Biochemist: The target is a CRM domain-containing protein from Treponema: MIELTSKQRKILERHAQPLNPLAQIGKERFNEEQAAQISRLLDEHELVKVRYNIVRNMAEGENATDLKRELDKLIEQYTNSTHVRTIGNVAVFYRAAKEPENRKFEKELSKA

The starting design is this minibinder: SSPAEIKAMEEEVKSAEKNVKIIEKKLAEGGDEILSPLKTETKLLKVEVDMMKDQIAGSPDDYKDQMARLDEIMAELNELEAKVEARMAQ

Folding the sequences together gives this model.
Amino acid sequence: MIELTSKQRKILERHAQPLNPLAQIGKERFNEEQAAQISRLLDEHELVKVRYNIVRNMAEGENATDLKRELDKLIEQYTNSTHVRTIGNVAVFYRAAKEPENRKFEKELSKA
Amino acid sequence: SSPAEIKAMEEEVKSAEKNVKIIEKKLAEGGDEILSPLKTETKLLKVEVDMMKDQIAGSPDDYKDQMARLDEIMAELNELEAKVEARMAQ
């Protein structure tokens, strides 16, 4: 995974704003099958929203925040992507396309 | 708590017990590259167990068995976390 500067992060956040979630983490715990799904979406889109569908069973605020933080990190680690932000129950991940000709954001990110 | 709520919690506790065994197996079989994600998986499961305990804390008579199993799971996860950290320090 790559590290993003604050400016690069804000650029990706703006691009992510209009996106719909393409994947979700639901009742089943995050696993390797879901990681493979997200990785394929990152190959195609580079910037992917993931919805965390655990809101119904939310405990106290601190535990819910801790849960999301660990999920953000785990997805990042298993997909070799970069977590951009999580607001509410929606997390955004970024991974540049393997082939340079498919990279949609690289030029804009390099100028930040 | 309703019979449906008790059944749902039993399913969550069974799932947590399964996930502990999965983490143990990954630690035993995996190389050093798995240690960082395994540390995260262990922490994630600890948070989930704490949430389950909080959810049933108000109804202790309905969930005596589940609470005991969650306490045992937490003890196992603390041991796993220590093993992962020790191996990462090598």

Structural biologist: Every structure and outcome here comes from computation, not from experiment.

Biochemist: Would Ile34→Val, Glu41→Ala, Lys43→Arg and Glu48→Ile together make the binder better?

Structural biologist: Probably not; it looks far worse, with no reliable docking. All sit in helix 2. Ile34 has no steady contact, and Lys43 leans on target Glu70. The glutamates may matter more: Glu41 hydrogen-bonds to target Arg29 and Tyr78, and Glu48 forms a salt bridge with Arg29. The starting sequence remains the working design.

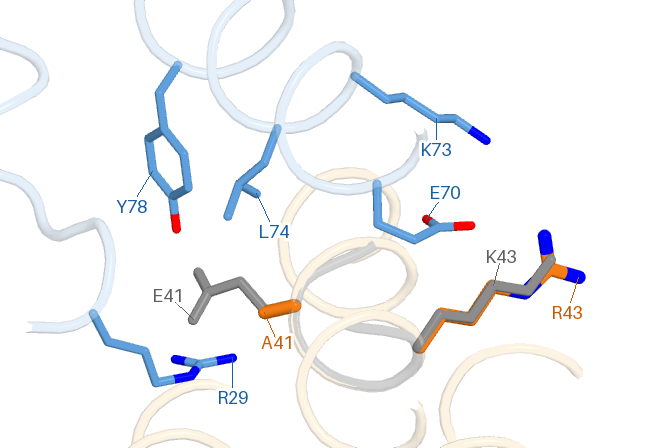
Glu41→Ala and Lys43→Arg overlaid on the starting pose near target Arg29, Glu70 and Tyr78, with old side chains gray, new ones orange and target residues blue. These views use one predicted model apiece and draw its polar contacts as dashes; the text counts only contacts that most of the models share.

Biochemist: Does Pro37→Phe enhance binding?

Structural biologist: No, predicted binding drops sharply, and the pose becomes uncertain. Pro37, in helix 2, nestles against target Gln77 and Tyr78, where a bulky aromatic ring may not fit.

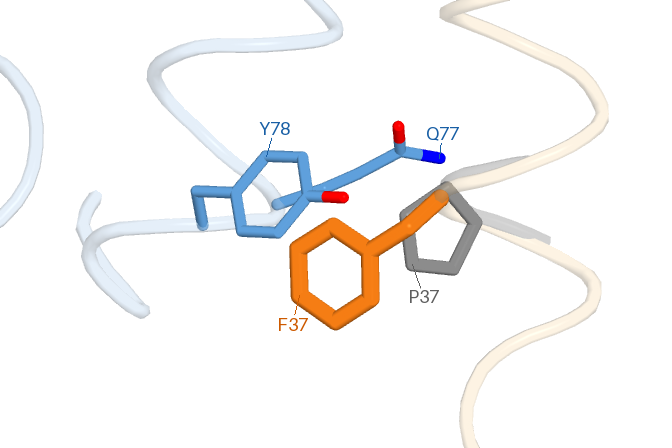
Pro37→Phe overlaid near target Gln77 and Tyr78.

Biochemist: Might the Glu41→Asp mutant be expected to bind more poorly?

Structural biologist: Yes, far poorer binding is expected, with no dependable pose. Aspartate keeps the charge but is one carbon shorter. I infer that it takes glutamate's reach to lie against target Leu74 while hydrogen-bonding to Tyr78.

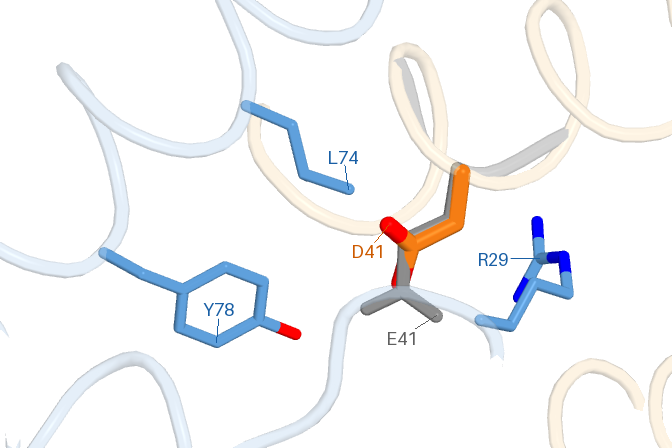
Glu41→Asp overlaid near target Arg29, Leu74 and Tyr78.

Biochemist: What happens to affinity with Pro37→Arg, Lys43→Glu, Leu44→Tyr and Asp50→Glu?

Structural biologist: Predicted affinity falls steeply, and docking is unresolved. Leu44, in helix 2, fits against target Leu67, Glu70 and Leu71, where tyrosine could be too large. Glu43 would also face a like charge in target Glu70. Neither effect can be separated from the other edits.

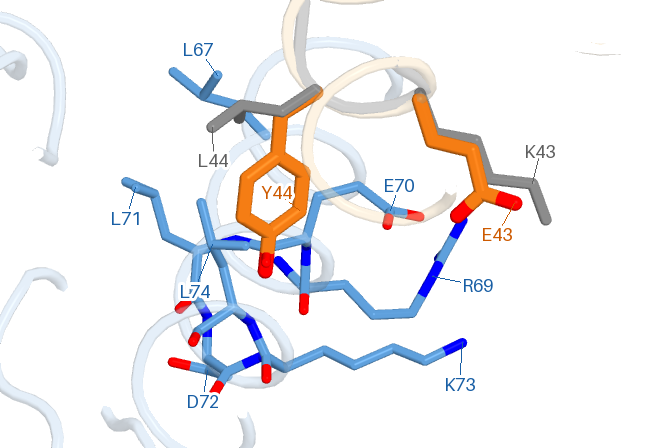
Leu44→Tyr and Lys43→Glu overlaid near target Leu67, Glu70 and Leu71.

Biochemist: How do Glu12→Asn, Glu41→Ser, Leu44→Asn and Leu45→Ile change affinity?

Structural biologist: They probably lower it greatly; no convincing complex emerges. Glu12, in helix 1, has no steady contact, and Leu45, in helix 2, only grazes target Arg29. The likelier culprits are the short, polar replacements at 41 and 44, which would cover the target's leucines poorly.

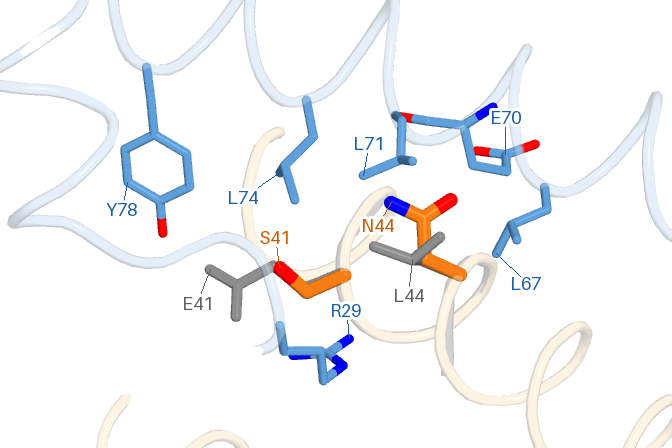
Glu41→Ser and Leu44→Asn overlaid near target Leu67, Leu74 and Tyr78.

Biochemist: Would Thr40→Lys improve the binder?

Structural biologist: Probably not; it looks much worse and cannot be placed reliably. Thr40, in helix 2, tucks against target Glu70, Lys73 and Leu74 and hydrogen-bonds to Gln77. Lysine may crowd that spot and bring positive charge too near Lys73.

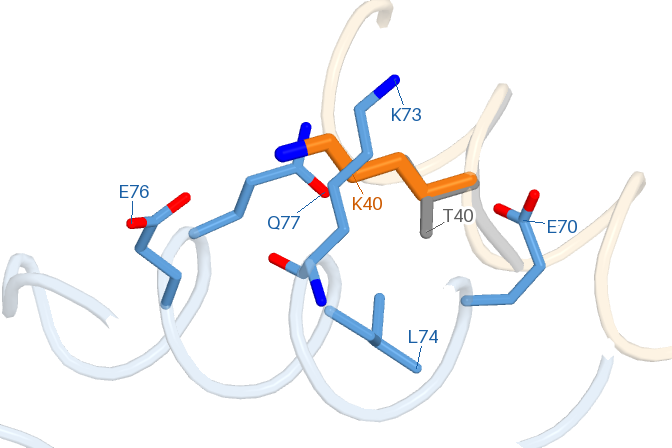
Thr40→Lys overlaid near target Glu70, Lys73, Leu74 and Gln77.

Biochemist: Does Lys43→Asn strengthen binding?

Structural biologist: No, it greatly reduces modelled binding. Lys43 rests on target Glu70, whereas asparagine finds no steady partner and the binder shifts. A long, positive side chain plausibly helps hold the helix beside that acidic residue.

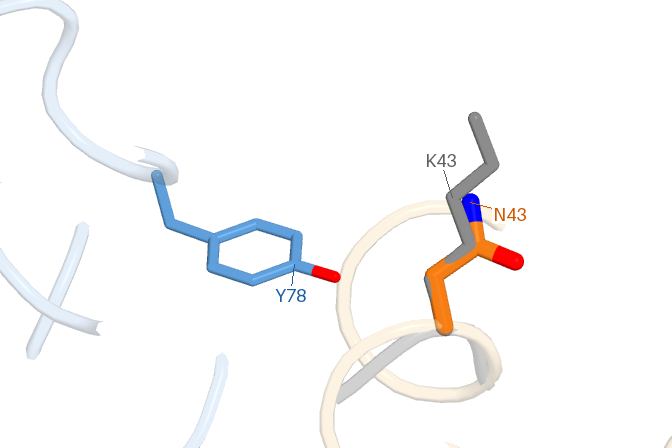
Lys43→Asn near target Tyr78, with the earlier binder overlaid on the mutant's pose.

Biochemist: Should we expect Leu45→Phe to bind more poorly?

Structural biologist: Yes, poorer binding is expected. Phenylalanine packs against target Arg29, which leucine only brushes, and binder Glu12 gains a salt bridge to target Arg56. But binder Glu41, though no longer close to the like-charged target Glu32, loses its packing against Tyr78. That loss may outweigh the gains.

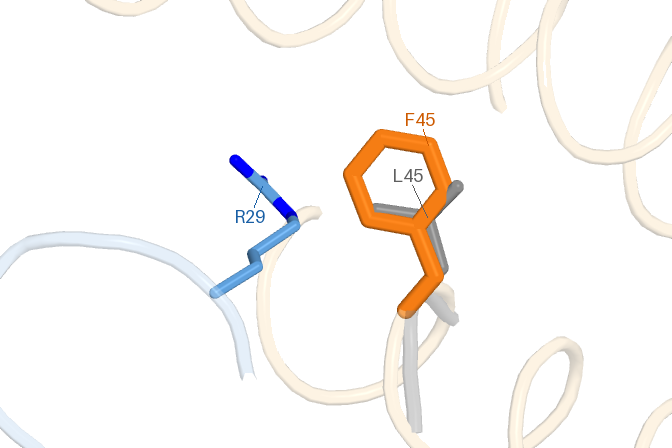
Leu45→Phe beside target Arg29.

Biochemist: What happens to affinity when Asn19→Arg, Ile34→Leu, Ser36→Val and Asp54→Ile are introduced?

Structural biologist: Computed affinity falls a long way, without a trustworthy pose. In helix 2, Ser36 hydrogen-bonds to target Gln77 and Asp54 to target Asn63, which valine and isoleucine side chains cannot do. Asn19, in helix 1, lies against target Arg29, which could repel another arginine. Any of these might contribute.

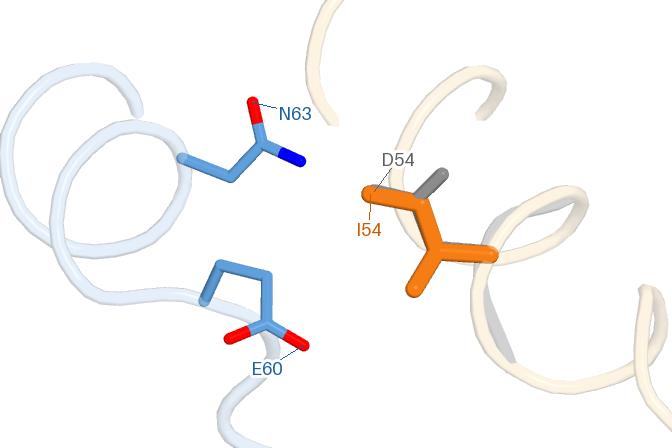
Asp54→Ile overlaid near target Glu60 and Asn63.

Biochemist: How do Glu12→His, Ile34→Met, Glu48→Val and Asp50→Leu affect affinity?

Structural biologist: They probably lower it severely, leaving the docking uncertain. Of the original residues, only Glu48 makes substantial contact, with target Arg29 and Leu67. Valine is short and less suited to a helix, but this mutant cannot isolate its effect.

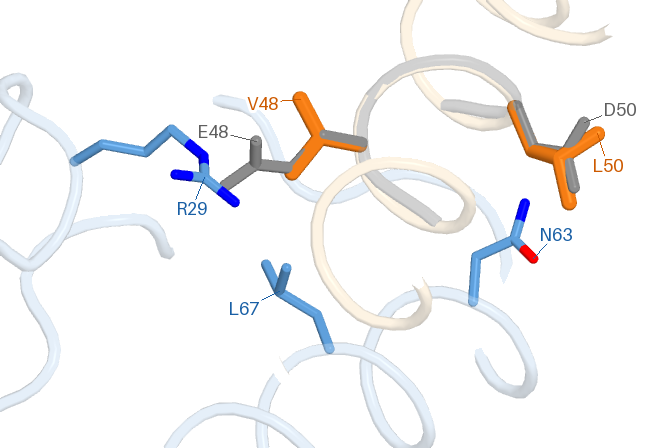
Glu48→Val and Asp50→Leu overlaid near target Arg29, Asn63 and Leu67.

Biochemist: Would Glu48→Met make the binder better?

Structural biologist: Probably, yes, and this becomes the working design. Methionine gives up the salt bridge to target Arg29 but keeps packing against Leu67, which may prefer a flexible, nonpolar neighbor. Binder Ile22, in helix 1, now packs against Arg29, although binder Lys26 comes near its like charge. Binder Glu41 trades its backbone hydrogen bond with Arg29 for a salt bridge and is no longer close to target Glu32.

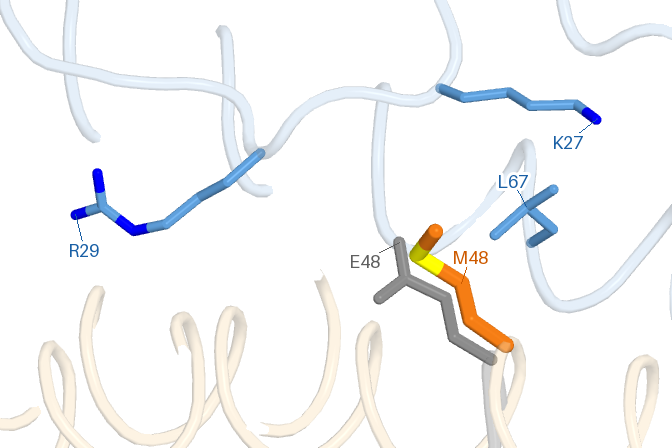
Glu48→Met with target Lys27, Arg29 and Leu67.

Biochemist: Does adding Lys26→His enhance binding?

Structural biologist: No, it reduces predicted binding. Lys26, in helix 1, forms a salt bridge with target Glu32 and a hydrogen bond with Tyr78. Histidine makes neither and merely skims Arg29, so easing the charge repulsion there apparently fails to compensate.

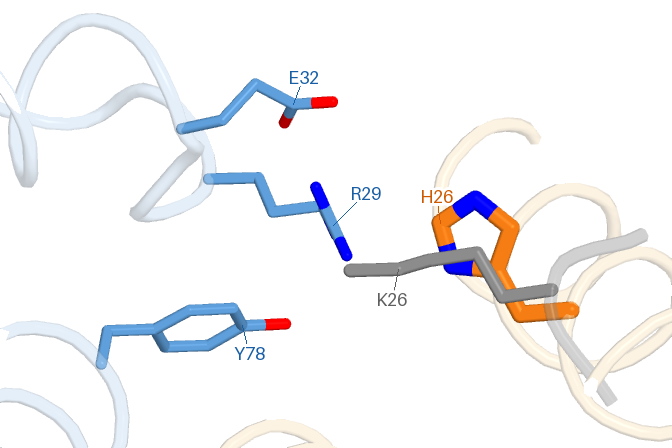
Lys26→His with target Arg29, Glu32 and Tyr78.

Biochemist: Might Lys26→His with Glu41→Lys, Lys43→Tyr and Asp54→Glu be expected to bind more poorly?

Structural biologist: Yes, it should bind more weakly, and in a different pose. His26 and Lys41 have no steady contacts. Tyr43 leaves target Glu70 to pack against target Arg29, Ile54, Met58 and Leu67 and hydrogen-bond to the Phe30 backbone. Binder Glu54 lands against the like-charged target Glu32. The new contacts seem not to repay those lost.

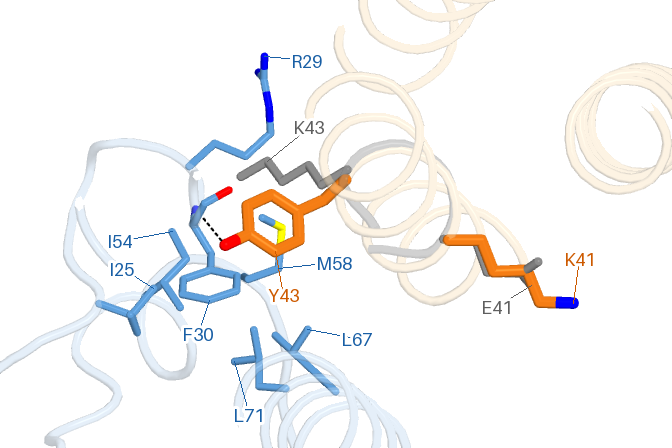
Lys43→Tyr and Glu41→Lys with target Arg29, Phe30, Ile54, Met58 and Leu67, the earlier binder overlaid on the mutant's pose.

Biochemist: What happens to affinity with Asp50→Met?

Structural biologist: Predicted affinity falls sharply, and no reliable pose remains. Asp50, in helix 2, hardly reaches target Asn63, so the contacts don't explain this.

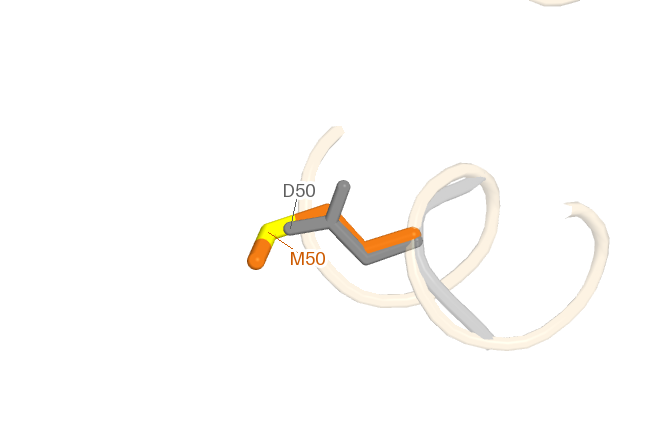
Asp50→Met overlaid on the working design's pose, with no target residue near enough to draw.

Biochemist: How do Asn19→Tyr, Thr40→Phe, Glu41→Leu and Lys43→Tyr change affinity?

Structural biologist: They probably lower it drastically; the binder has no clear placement. Aromatic rings may crowd the interface, especially in Thr40's spot beside target Leu74, and leucine cannot make Glu41's polar bonds to target Arg29 and Tyr78. The blame cannot be apportioned.

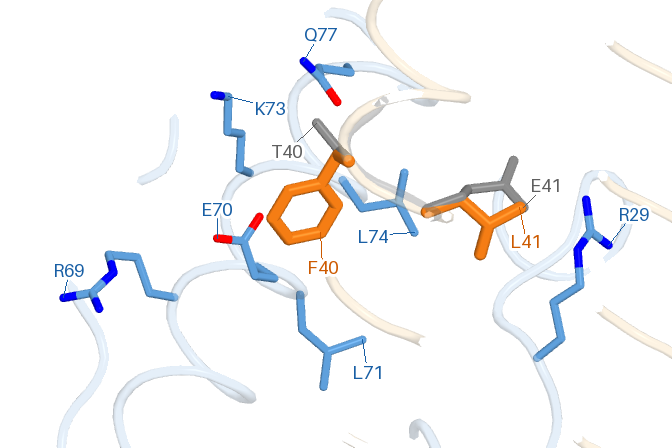
Thr40→Phe and Glu41→Leu overlaid near target Arg29, Lys73, Leu74 and Gln77.

Biochemist: Would Glu12→Asp, Lys26→Met, Ser36→Asp and Val47→Leu make the binder better?

Structural biologist: Probably, yes, and all join Met48 in the working design. Asp12 keeps a salt bridge that Glu12 now makes with target Lys27. Met26 sheds lysine's polar bonds and its repulsion with target Arg29, lightly touching Arg29 and Tyr78. Asp36 loses the hydrogen bond to target Gln77. Leu47, in helix 2, packs against target Asp66 and Leu67 but not valine's other partner, Asn63, and binder Leu44 leaves target Leu71. Less repulsion or leucine's preference for helices might help, but the contacts give no clear explanation and no single edit earns the credit.

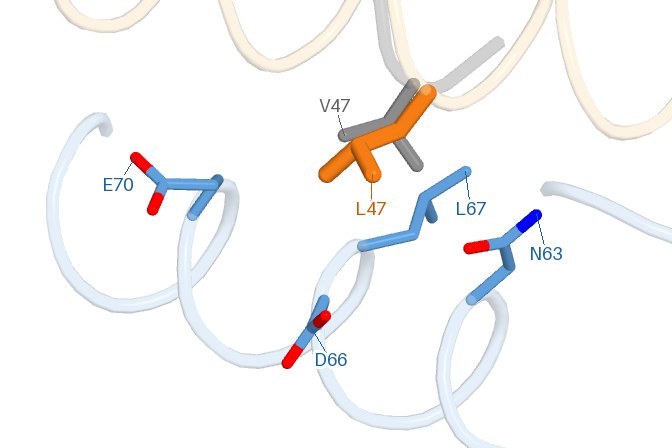
Val47→Leu with target Asn63, Asp66, Leu67 and Glu70.

Biochemist: Does Glu41→Arg enhance binding?

Structural biologist: No, computed binding is much reduced, with no credible docking. Glu41 pairs with target Arg29, so reversing its charge presumably turns attraction into repulsion.

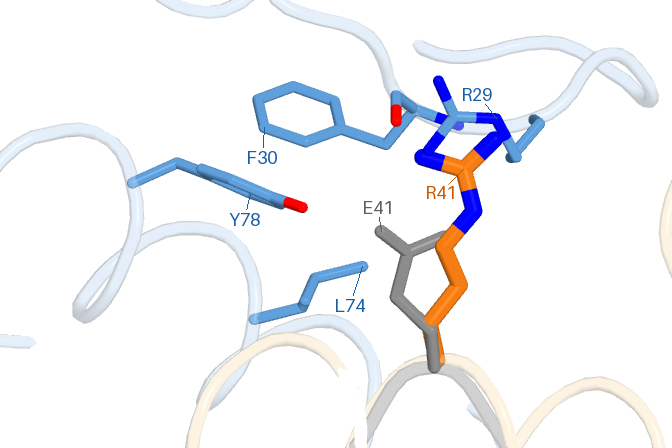
Glu41→Arg overlaid near target Arg29, Leu74 and Tyr78.

Biochemist: Might Glu41→Ser alone be expected to weaken binding?

Structural biologist: Yes, far weaker binding is expected. Serine only grazes target Leu74, losing the salt bridge to Arg29 and all contact with Tyr78. Binder Asn19 also loses its packing against Arg29. Alongside the aspartate and arginine mutants, this suggests position 41 needs both length and negative charge.

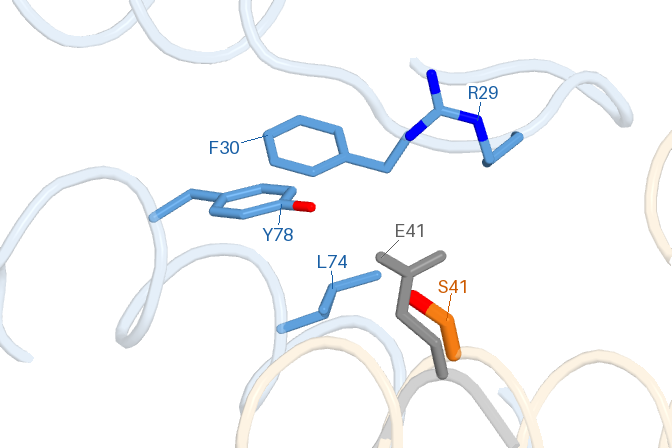
Glu41→Ser with target Arg29, Leu74 and Tyr78.

Biochemist: What happens to affinity with Asn19→Met, Met26→Gln, Glu41→Lys and Leu44→Met?

Structural biologist: Modelled affinity falls heavily, and the pose is undetermined. Lysine at 41 would face target Arg29, echoing the arginine mutant. That could suffice, so we learn little about the other edits, including whether methionine can replace Leu44 against target Leu67 and Glu70.

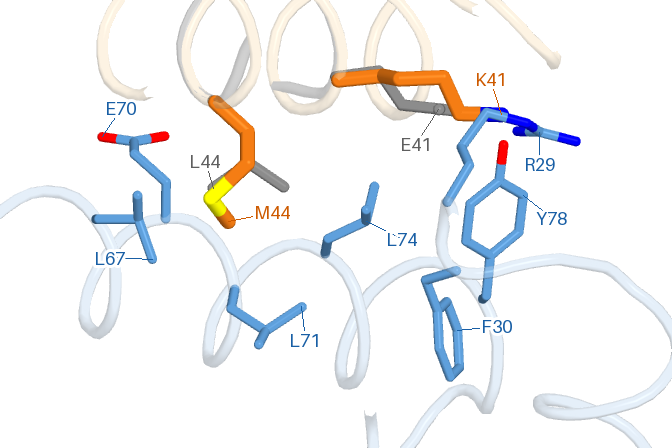
Leu44→Met and Glu41→Lys overlaid near target Arg29, Leu67, Glu70 and Tyr78.

Biochemist: Which design comes out best overall?

Structural biologist: The one carrying Glu12→Asp, Lys26→Met, Ser36→Asp, Val47→Leu and Glu48→Met. It is predicted to bind better than the start, with a confidently modelled interface.

Its sequence is: SSPAEIKAMEEDVKSAEKNVKIIEKMLAEGGDEILDPLKTETKLLKLMVDMMKDQIAGSPDDYKDQMARLDEIMAELNELEAKVEARMAQ

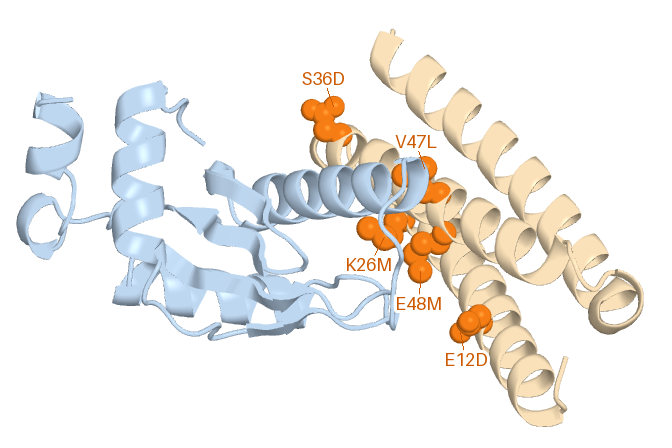
The whole final complex, with the target pale blue, the binder pale orange and side chains that differ from the start as orange spheres.

Biochemist: What does this target want from a binder?

Structural biologist: The predictions favor a helix 2 with glutamate at 41, long enough to cover target Leu74 while bonding to Arg29 and Tyr78. Nearby they favor compact residues, Pro37 against target Tyr78 and Thr40 bonded to target Gln77, and a long, positive Lys43 paired with target Glu70.

Further along, the favored surface is nonpolar: binder Leu44, Leu47 and Met48 around target Leu67, and binder Met51 against target Val55, Met58 and Asn63. Of these, only Met48 is supported by a single edit. From helix 1, Asn19 and Ile22 rest against target Arg29, and acidic Asp12 pairs with target Lys27.

The predictions argue against shortening Glu41 or reversing its charge, and against phenylalanine at 37 or 45, lysine at 40, asparagine at 43 and histidine at 26. They also favor leaving Asp50 alone, despite how little it touches the target.